# Editing a minibinder against a Rhizopus cyclin-domain protein

The target is a cyclin N-terminal domain-containing protein from Rhizopus.

Target sequence: MSISNQGNPNKIKRDSVLAYITVTVDTLLPCSNCKDQQRILPPLNEFVNNFIEKSKLPIPILLITLLYLTRLKTKLPSTAKGAYDTPYRLFLASVLTSSKYLSDLNSLTSIRVCEMIQRQYSVREINSMERSFLSLLSYDLRVTADQLQELNKSL

Starting binder: MRSDVEELIEAARRLIRLAREAGKPRAEAFFRELLKRFEALPPDASPEEIEEAFEDAWDEKEPPAGYIPGAQEIYQEIYRKYLRRR

Computed backbone of the complex, before any changes:
Amino acid sequence: MSISNQGNPNKIKRDSVLAYITVTVDTLLPCSNCKDQQRILPPLNEFVNNFIEKSKLPIPILLITLLYLTRLKTKLPSTAKGAYDTPYRLFLASVLTSSKYLSDLNSLTSIRVCEMIQRQYSVREINSMERSFLSLLSYDLRVTADQLQELNKSL
Amino acid sequence: MRSDVEELIEAARRLIRLAREAGKPRAEAFFRELLKRFEALPPDASPEEIEEAFEDAWDEKEPPAGYIPGAQEIYQEIYRKYLRRR
Repeated sequence: MSISNQGNPNKIKRDSVLAYITVTVDTLLPCSNCKDQQRILPPLNEFVNNFIEKSKLPIPILLITLLYLTRLKTKLPSTAKGAYDTPYRLFLASVLTSSKYLSDLNSLTSIRVCEMIQRQYSVREINSMERSFLSLLSYDLRVTADQLQELNKSL
Repeated sequence: MRSDVEELIEAARRLIRLAREAGKPRAEAFFRELLKRFEALPPDASPEEIEEAFEDAWDEKEPPAGYIPGAQEIYQEIYRKYLRRR
């Protein structure tokens, strides 16, 4: 007999949360047709998986990352558009912001992120991504246990 | 009546206090760098000079992104009045 009352909160798996994050950043903003400045990037799922393998971010930070991306979705107009690399920028900014939410000294830093992505973006670009992400969220960063629980159930 | 620069200086001081109370030394260091740069602004600093001071502080110290009780409202006010306004 399964314990249905407890199944939702206890069924979060690292791979499942990462898949939701990847789909979310990939679909949050449609890409415009502008390709004037093409950065060579690996496929998004590989970029995300390699970063998470190097950074070893725990599941609570990944859940907060998804929560922030979901909030961003509610704040964007339906006609908003991104660039070809917006999914990568949103991923990096959201994980960086989430890491800093739970910790001050032991969090990811822009320099560490830059190293983990083999400098495919500069530290200055990563700082700019972070500022833009926070600005779009209107600095609405408060996370409650109920919000995480509700998100966890829906996965 | 306070000038824009005086408001920014006061906001940075309040952020320093909140970061200290929350036990967030990286955030406190960033807000102290921000205060230093706001104090160096001319009293009639342009919006561009204010934004540059903020960006320079960001590049000099690892900025906070996390939640500090009371700080979100201050961030939102600075952002609305002085940063990213077009």

All structures and effects on binding described here come from computer prediction, not laboratory measurement.

## Variant 1

Problem. Characterise the binding outcome of changing the starting binder's glutamate 73 to glutamine.

Solution. Improved predicted binding. In helix 4, binder Glu73 only grazes target Arg142, and glutamine has no lasting contact. The benefit may be indirect: binder Lys24 gains hydrogen bonds to the backbone of target Lys100 and Tyr101, and binder Tyr67 reaches target Leu141. This variant becomes the template, the best design so far, on which edits are made.

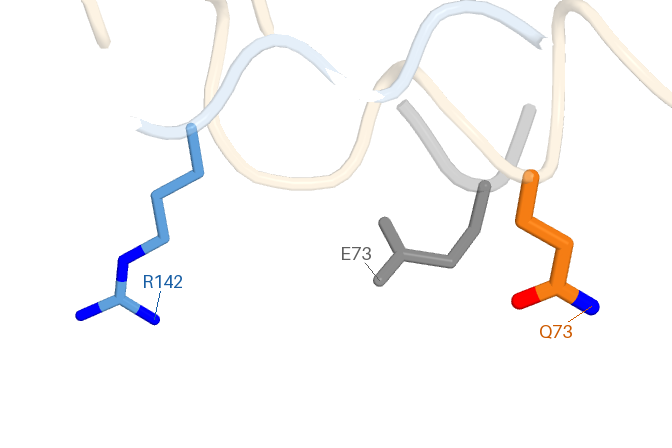
Glutamate 73 to glutamine, with the old side chain gray, the new one orange and target Arg142 blue. Here and below, any dashes link polar atoms that lie close in one sampled model; the text goes by what most predictions agree on, which may be fewer bonds.

## Variant 2

Problem. Is changing arginine 26 to glutamate, glutamate 62 to aspartate and tyrosine 75 to phenylalanine harmful or helpful to the complex?

Solution. Very harmful, the model predicts. Binder position 26, in helix 2, loses its hold on target Asp104, Leu105 and Ser107, and the pose shifts. Binder Asp62 forms a salt bridge with target Lys100, while Phe75 still meets target Tyr139. Repulsion between the new glutamate and target Asp104 is plausible, but no edit is isolated.

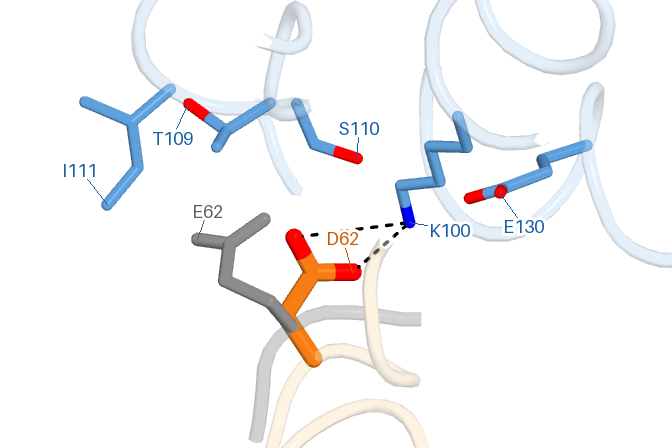
Glutamate 62 to aspartate, with target Lys100, Thr109, Ser110 and Glu130.

## Variant 3

Problem. True or false: changing tyrosine 67 to methionine strengthens binding.

Solution. False; predicted binding gets much weaker. The binder's loop tyrosine lies against target Tyr101, Leu141 and Arg142, whereas methionine keeps only the first. A flexible chain probably covers this patch less well than a broad ring.

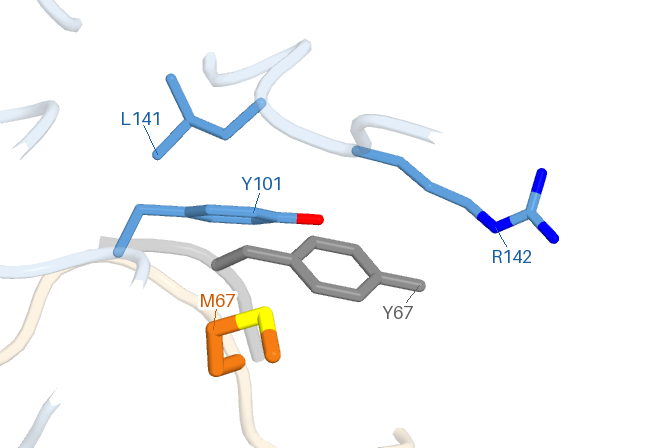
Tyrosine 67 to methionine, with target Tyr101, Leu141 and Arg142.

## Variant 4

Problem. Characterise the outcome of changing glutamine 72 to leucine, tyrosine 79 to histidine and tyrosine 82 to phenylalanine.

Solution. Impaired predicted binding. Along binder helix 4, position 72 trades target Tyr139 and Asp140 for Leu141. Position 79 moves its hydrogen bond from target Tyr139 to Ser135, and position 82 has no stable contact either way. Their individual effects cannot be separated here.

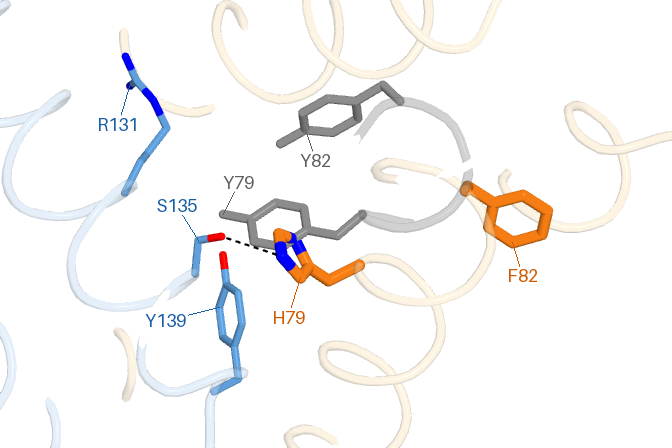
Tyrosine 79 to histidine and tyrosine 82 to phenylalanine, with target Arg131, Ser135 and Tyr139.

## Variant 5

Problem. Is changing lysine 24 to aspartate harmful or helpful?

Solution. Predicted to be very harmful. This binder loop residue loses its hydrogen bonds to the backbone of target Lys100 and Tyr101 and its contact with Asp104. Binder Arg26 also loses contacts. Backbone carbonyls and a nearby acid likely suit a positive side chain better than a negative one.

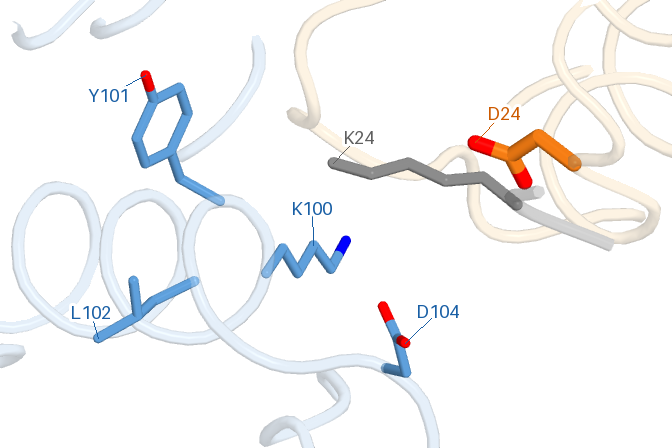
Lysine 24 to aspartate, with target Lys100, Tyr101 and Asp104.

## Variant 6

Problem. True or false: changing aspartate 59 to asparagine, glutamine 72 to tyrosine and leucine 83 to lysine strengthens binding.

Solution. False; modelled binding gets far weaker. In the template, Asp59 of helix 3 forms salt bridges with target Arg124 and Arg131, Gln72 touches target Tyr139 and Asp140, and Leu83 has no regular partner. Losing the acid may matter, but the variant cannot be placed reliably, so its contacts are unknown.

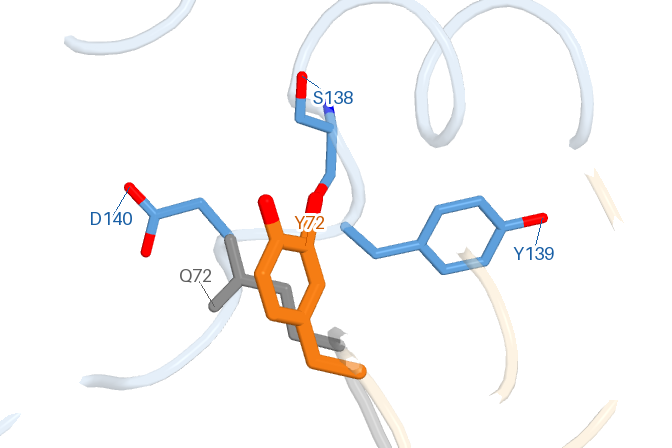
Glutamine 72 to tyrosine, with target Ser138, Tyr139 and Asp140.

## Variant 7

Problem. Characterise the outcome of changing glutamine 72 to leucine alone.

Solution. Impaired computed binding. The side chain moves from target Tyr139 and Asp140 to Leu141 and Arg142. Meanwhile binder Tyr67 loses target Leu141, and binder Lys24 loses both hydrogen bonds. In this setting, leucine may compete with the tyrosine for the same surface.

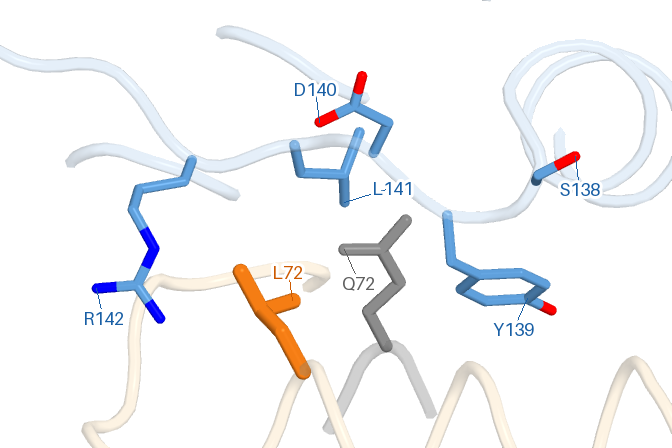
Glutamine 72 to leucine, with target Tyr139, Asp140, Leu141 and Arg142.

## Variant 8

Problem. Does changing proline 63 to asparagine harm or help the complex?

Solution. It does substantial predicted harm. This binder loop position exchanges contact with target Glu130 for a backbone hydrogen bond to Lys100. Binder Lys24 loses its hydrogen bonds and Tyr67 leaves target Leu141, suggesting a rearrangement that costs more than the new bond repays.

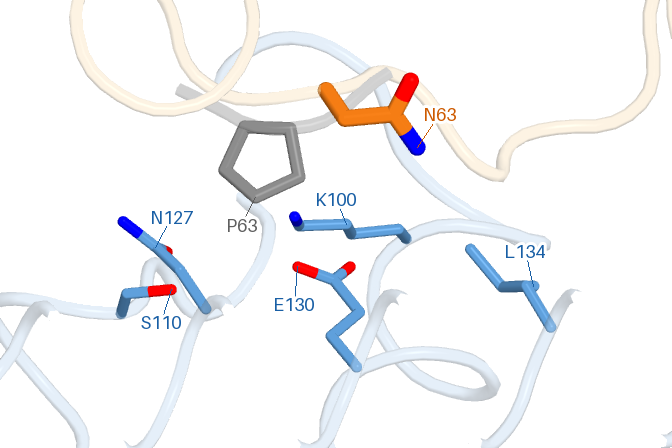
Proline 63 to asparagine, with target Lys100 and Glu130.

## Variant 9

Problem. True or false: changing lysine 24 to valine, glutamate 62 to aspartate and glutamine 76 to arginine strengthens binding.

Solution. False; expected binding drops sharply. Valine cannot make lysine's side-chain hydrogen bonds, and binder position 76, in helix 4, loses its bond to the backbone of target Ser138. Binder Asp62 gains a salt bridge to target Lys100, apparently too little compensation. No single edit can be blamed.

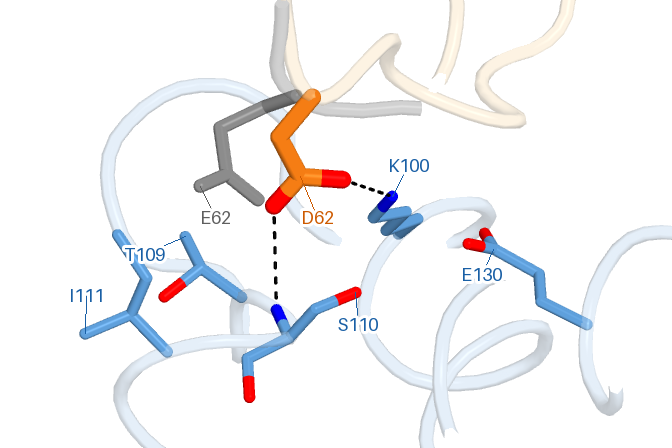
Glutamate 62 to aspartate, with target Lys100, Thr109, Ser110 and Glu130.

## Variant 10

Problem. Characterise the outcome of changing phenylalanine 54 to tryptophan, proline 63 to aspartate and tyrosine 67 to aspartate.

Solution. Greatly impaired predicted binding. In binder helix 3, Trp54 only brushes target Arg131, where phenylalanine rested. Binder Asp63 bonds through its backbone to target Lys100. Binder Asp67 hydrogen-bonds to target Tyr101 but loses Leu141 and Arg142, echoing variant 3, though all three edits may contribute.

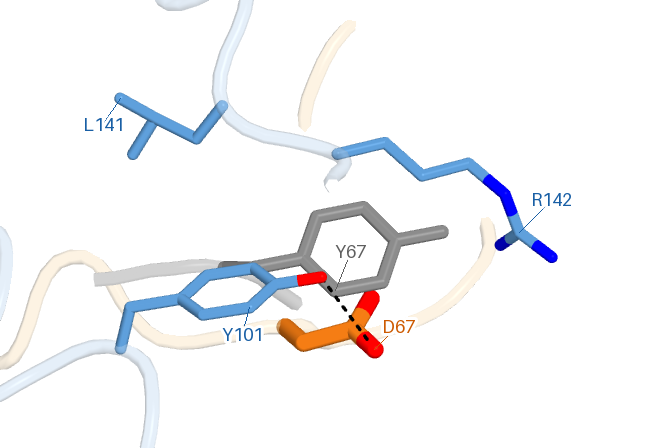
Tyrosine 67 to aspartate, with target Tyr101, Leu141 and Arg142.

## Variant 11

Problem. Is changing proline 64 to valine harmful or helpful?

Solution. Very harmful in the prediction. Valine presses against target Lys100, which proline only skims, but binder Lys24 loses its hydrogen bonds and Tyr67 loses target Leu141. Proline's rigid ring may serve mainly to shape the binder loop.

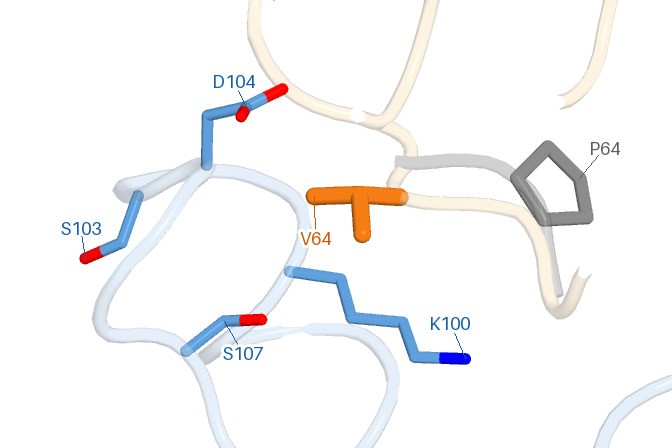
Proline 64 to valine, with target Lys100, Ser103, Asp104 and Ser107.

## Variant 12

Problem. True or false: changing alanine 65 to arginine strengthens binding.

Solution. False; computed binding gets much weaker. The binder's loop alanine sits against target Asp104, while arginine reaches Lys100 and Leu134 instead. Binder Lys24 and Tyr67 suffer the same losses as in variant 11. Added bulk and positive charge beside a target lysine probably disturb the fit.

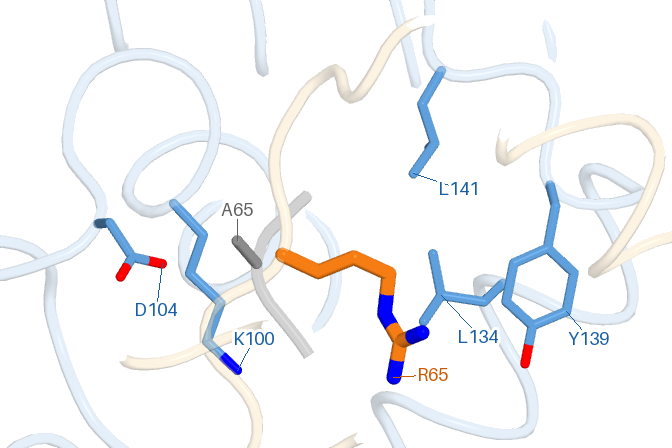
Alanine 65 to arginine, with target Lys100, Asp104 and Leu134.

## Variant 13

Problem. Characterise the outcome of changing tyrosine 67 to serine.

Solution. Severely impaired modelled binding. Serine stays against target Tyr101 and adds a backbone-to-backbone hydrogen bond there, but loses Leu141 and Arg142. Even with new bonds from binder Gln72, polar contacts seem unable to replace the ring's packing.

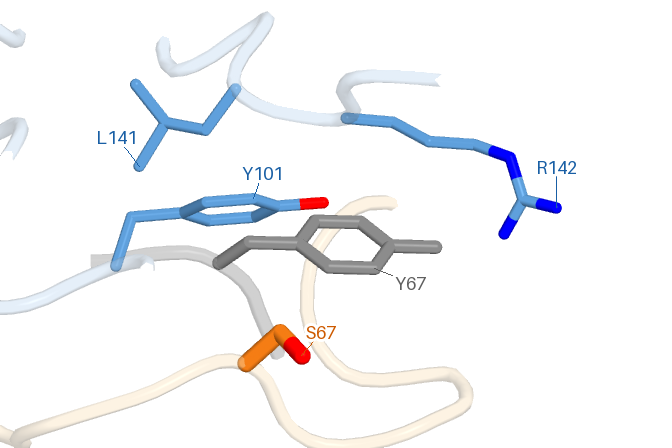
Tyrosine 67 to serine, with target Tyr101, Leu141 and Arg142.

## Variant 14

Problem. Is changing aspartate 59 to leucine harmful or helpful?

Solution. Predicted to be very harmful, with no dependable placement of the binder. Leucine cannot reproduce aspartate's salt bridges to target Arg124 and Arg131 or its hydrogen bond to Asn127. Together with variant 6, this suggests that negative charge matters here.

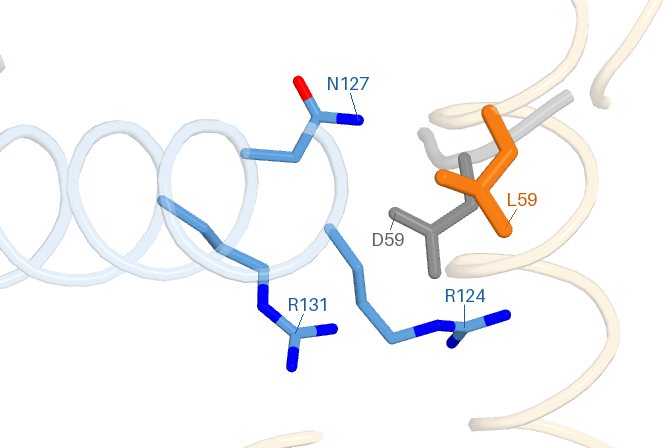
Aspartate 59 to leucine, with target Arg124, Asn127 and Arg131.

## Variant 15

Problem. True or false: changing phenylalanine 54 to tyrosine, proline 63 to glycine and glutamine 72 to leucine strengthens binding.

Solution. True, predicted binding improves. Binder Tyr54 stays against target Arg131 and adds a hydrogen bond to Tyr139. Binder Gly63 bonds through its backbone to target Lys100, and Leu72 rests on target Tyr139, although binder Asp59 loses one salt bridge. Since the leucine is unfavorable alone, one or both companion edits probably offset or accommodate it. This variant becomes the template.

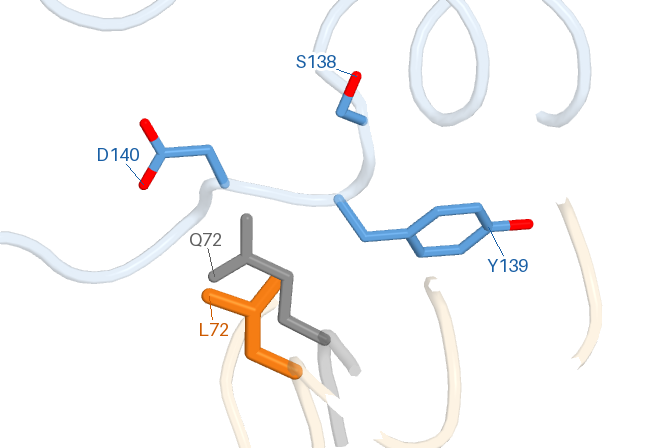
Glutamine 72 to leucine, with target Ser138, Tyr139 and Asp140.

## Variant 16

Problem. Characterise the outcome of changing tyrosine 67 to isoleucine.

Solution. Impaired predicted binding. Isoleucine retains target Tyr101 and Leu141 but loses Arg142, while binder Trp58 and Asp59 gain contacts. Keeping target Leu141 may explain why the penalty is milder than with methionine or serine, though the template also differs.

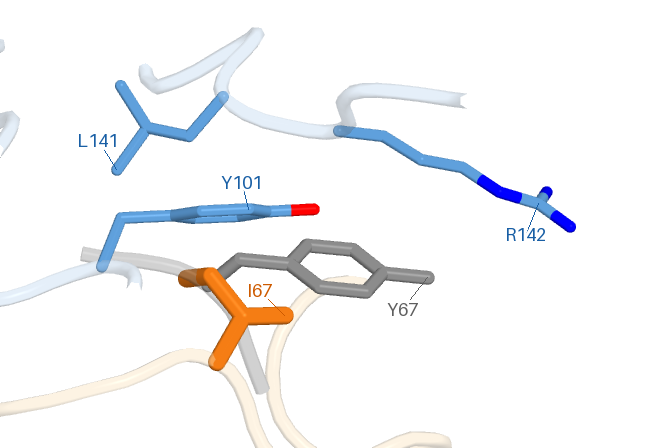
Tyrosine 67 to isoleucine, with target Tyr101, Leu141 and Arg142.

## Variant 17

Problem. Is changing tyrosine 75 to isoleucine harmful or helpful?

Solution. Helpful, the model predicts. From binder helix 4, either side chain meets target Tyr139, so local contacts do not explain the gain. Elsewhere, binder Arg26 and Trp58 add hydrogen bonds to target Ser107 and Glu130, respectively, while some packing disappears, including that of binder Tyr67 against target Arg142. The edit is kept.

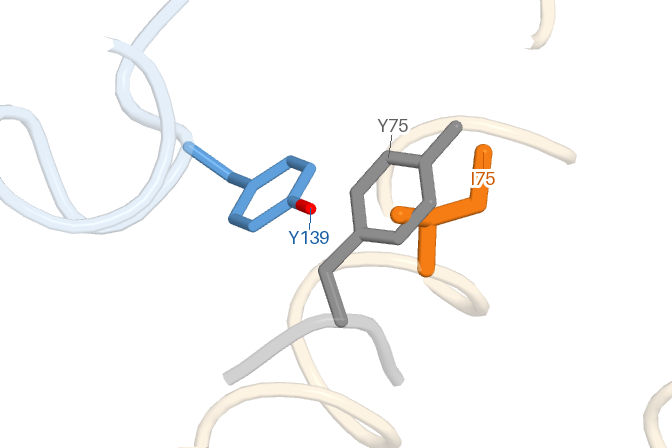
Tyrosine 75 to isoleucine, with target Tyr139.

## What this target wants from a binder

Variant 17 is the best overall, with far better predicted binding than the start. It carries phenylalanine 54 to tyrosine, proline 63 to glycine, glutamine 72 to leucine, glutamate 73 to glutamine and tyrosine 75 to isoleucine.

Final binder: MRSDVEELIEAARRLIRLAREAGKPRAEAFFRELLKRFEALPPDASPEEIEEAYEDAWDEKEGPAGYIPGALQIIQEIYRKYLRRR

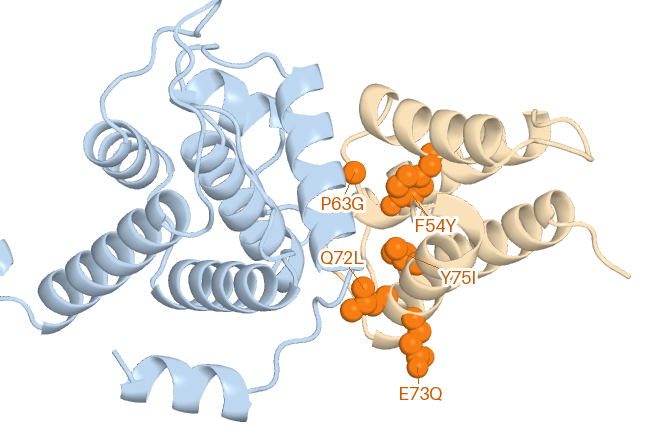
The final complex, with the target pale blue, the binder pale orange and side chains that differ from the start as orange spheres.

The predictions favor complementary charges at two sites: binder Lys24 and probably Arg26 near target Asp104, and binder Asp59 facing target Arg124 and Arg131. Many poorer variants lose the hydrogen bonds of binder Lys24, but these are not evident in the final complex either, so they may be dispensable.

Aromatic side chains supply much of the packing. Binder Tyr67 covers target Tyr101 and Leu141 and outperforms every replacement tried. Binder Trp58, never edited, lies along the target helix from Asn127 to Leu134. Binder Tyr54, Ile75, Gln76 and Tyr79 surround target Tyr139 with nonpolar contacts and hydrogen bonds.

In the binder loop beside target Lys100, the favored combination is acidic Glu62, small Gly63 and Ala65, and rigid Pro64. The predictions argue against an acid at binder position 24, a neutral residue at 59, asparagine at 63, valine at 64, a bulky cation at 65 or loss of the ring at 67, even when the edit gains a contact of its own.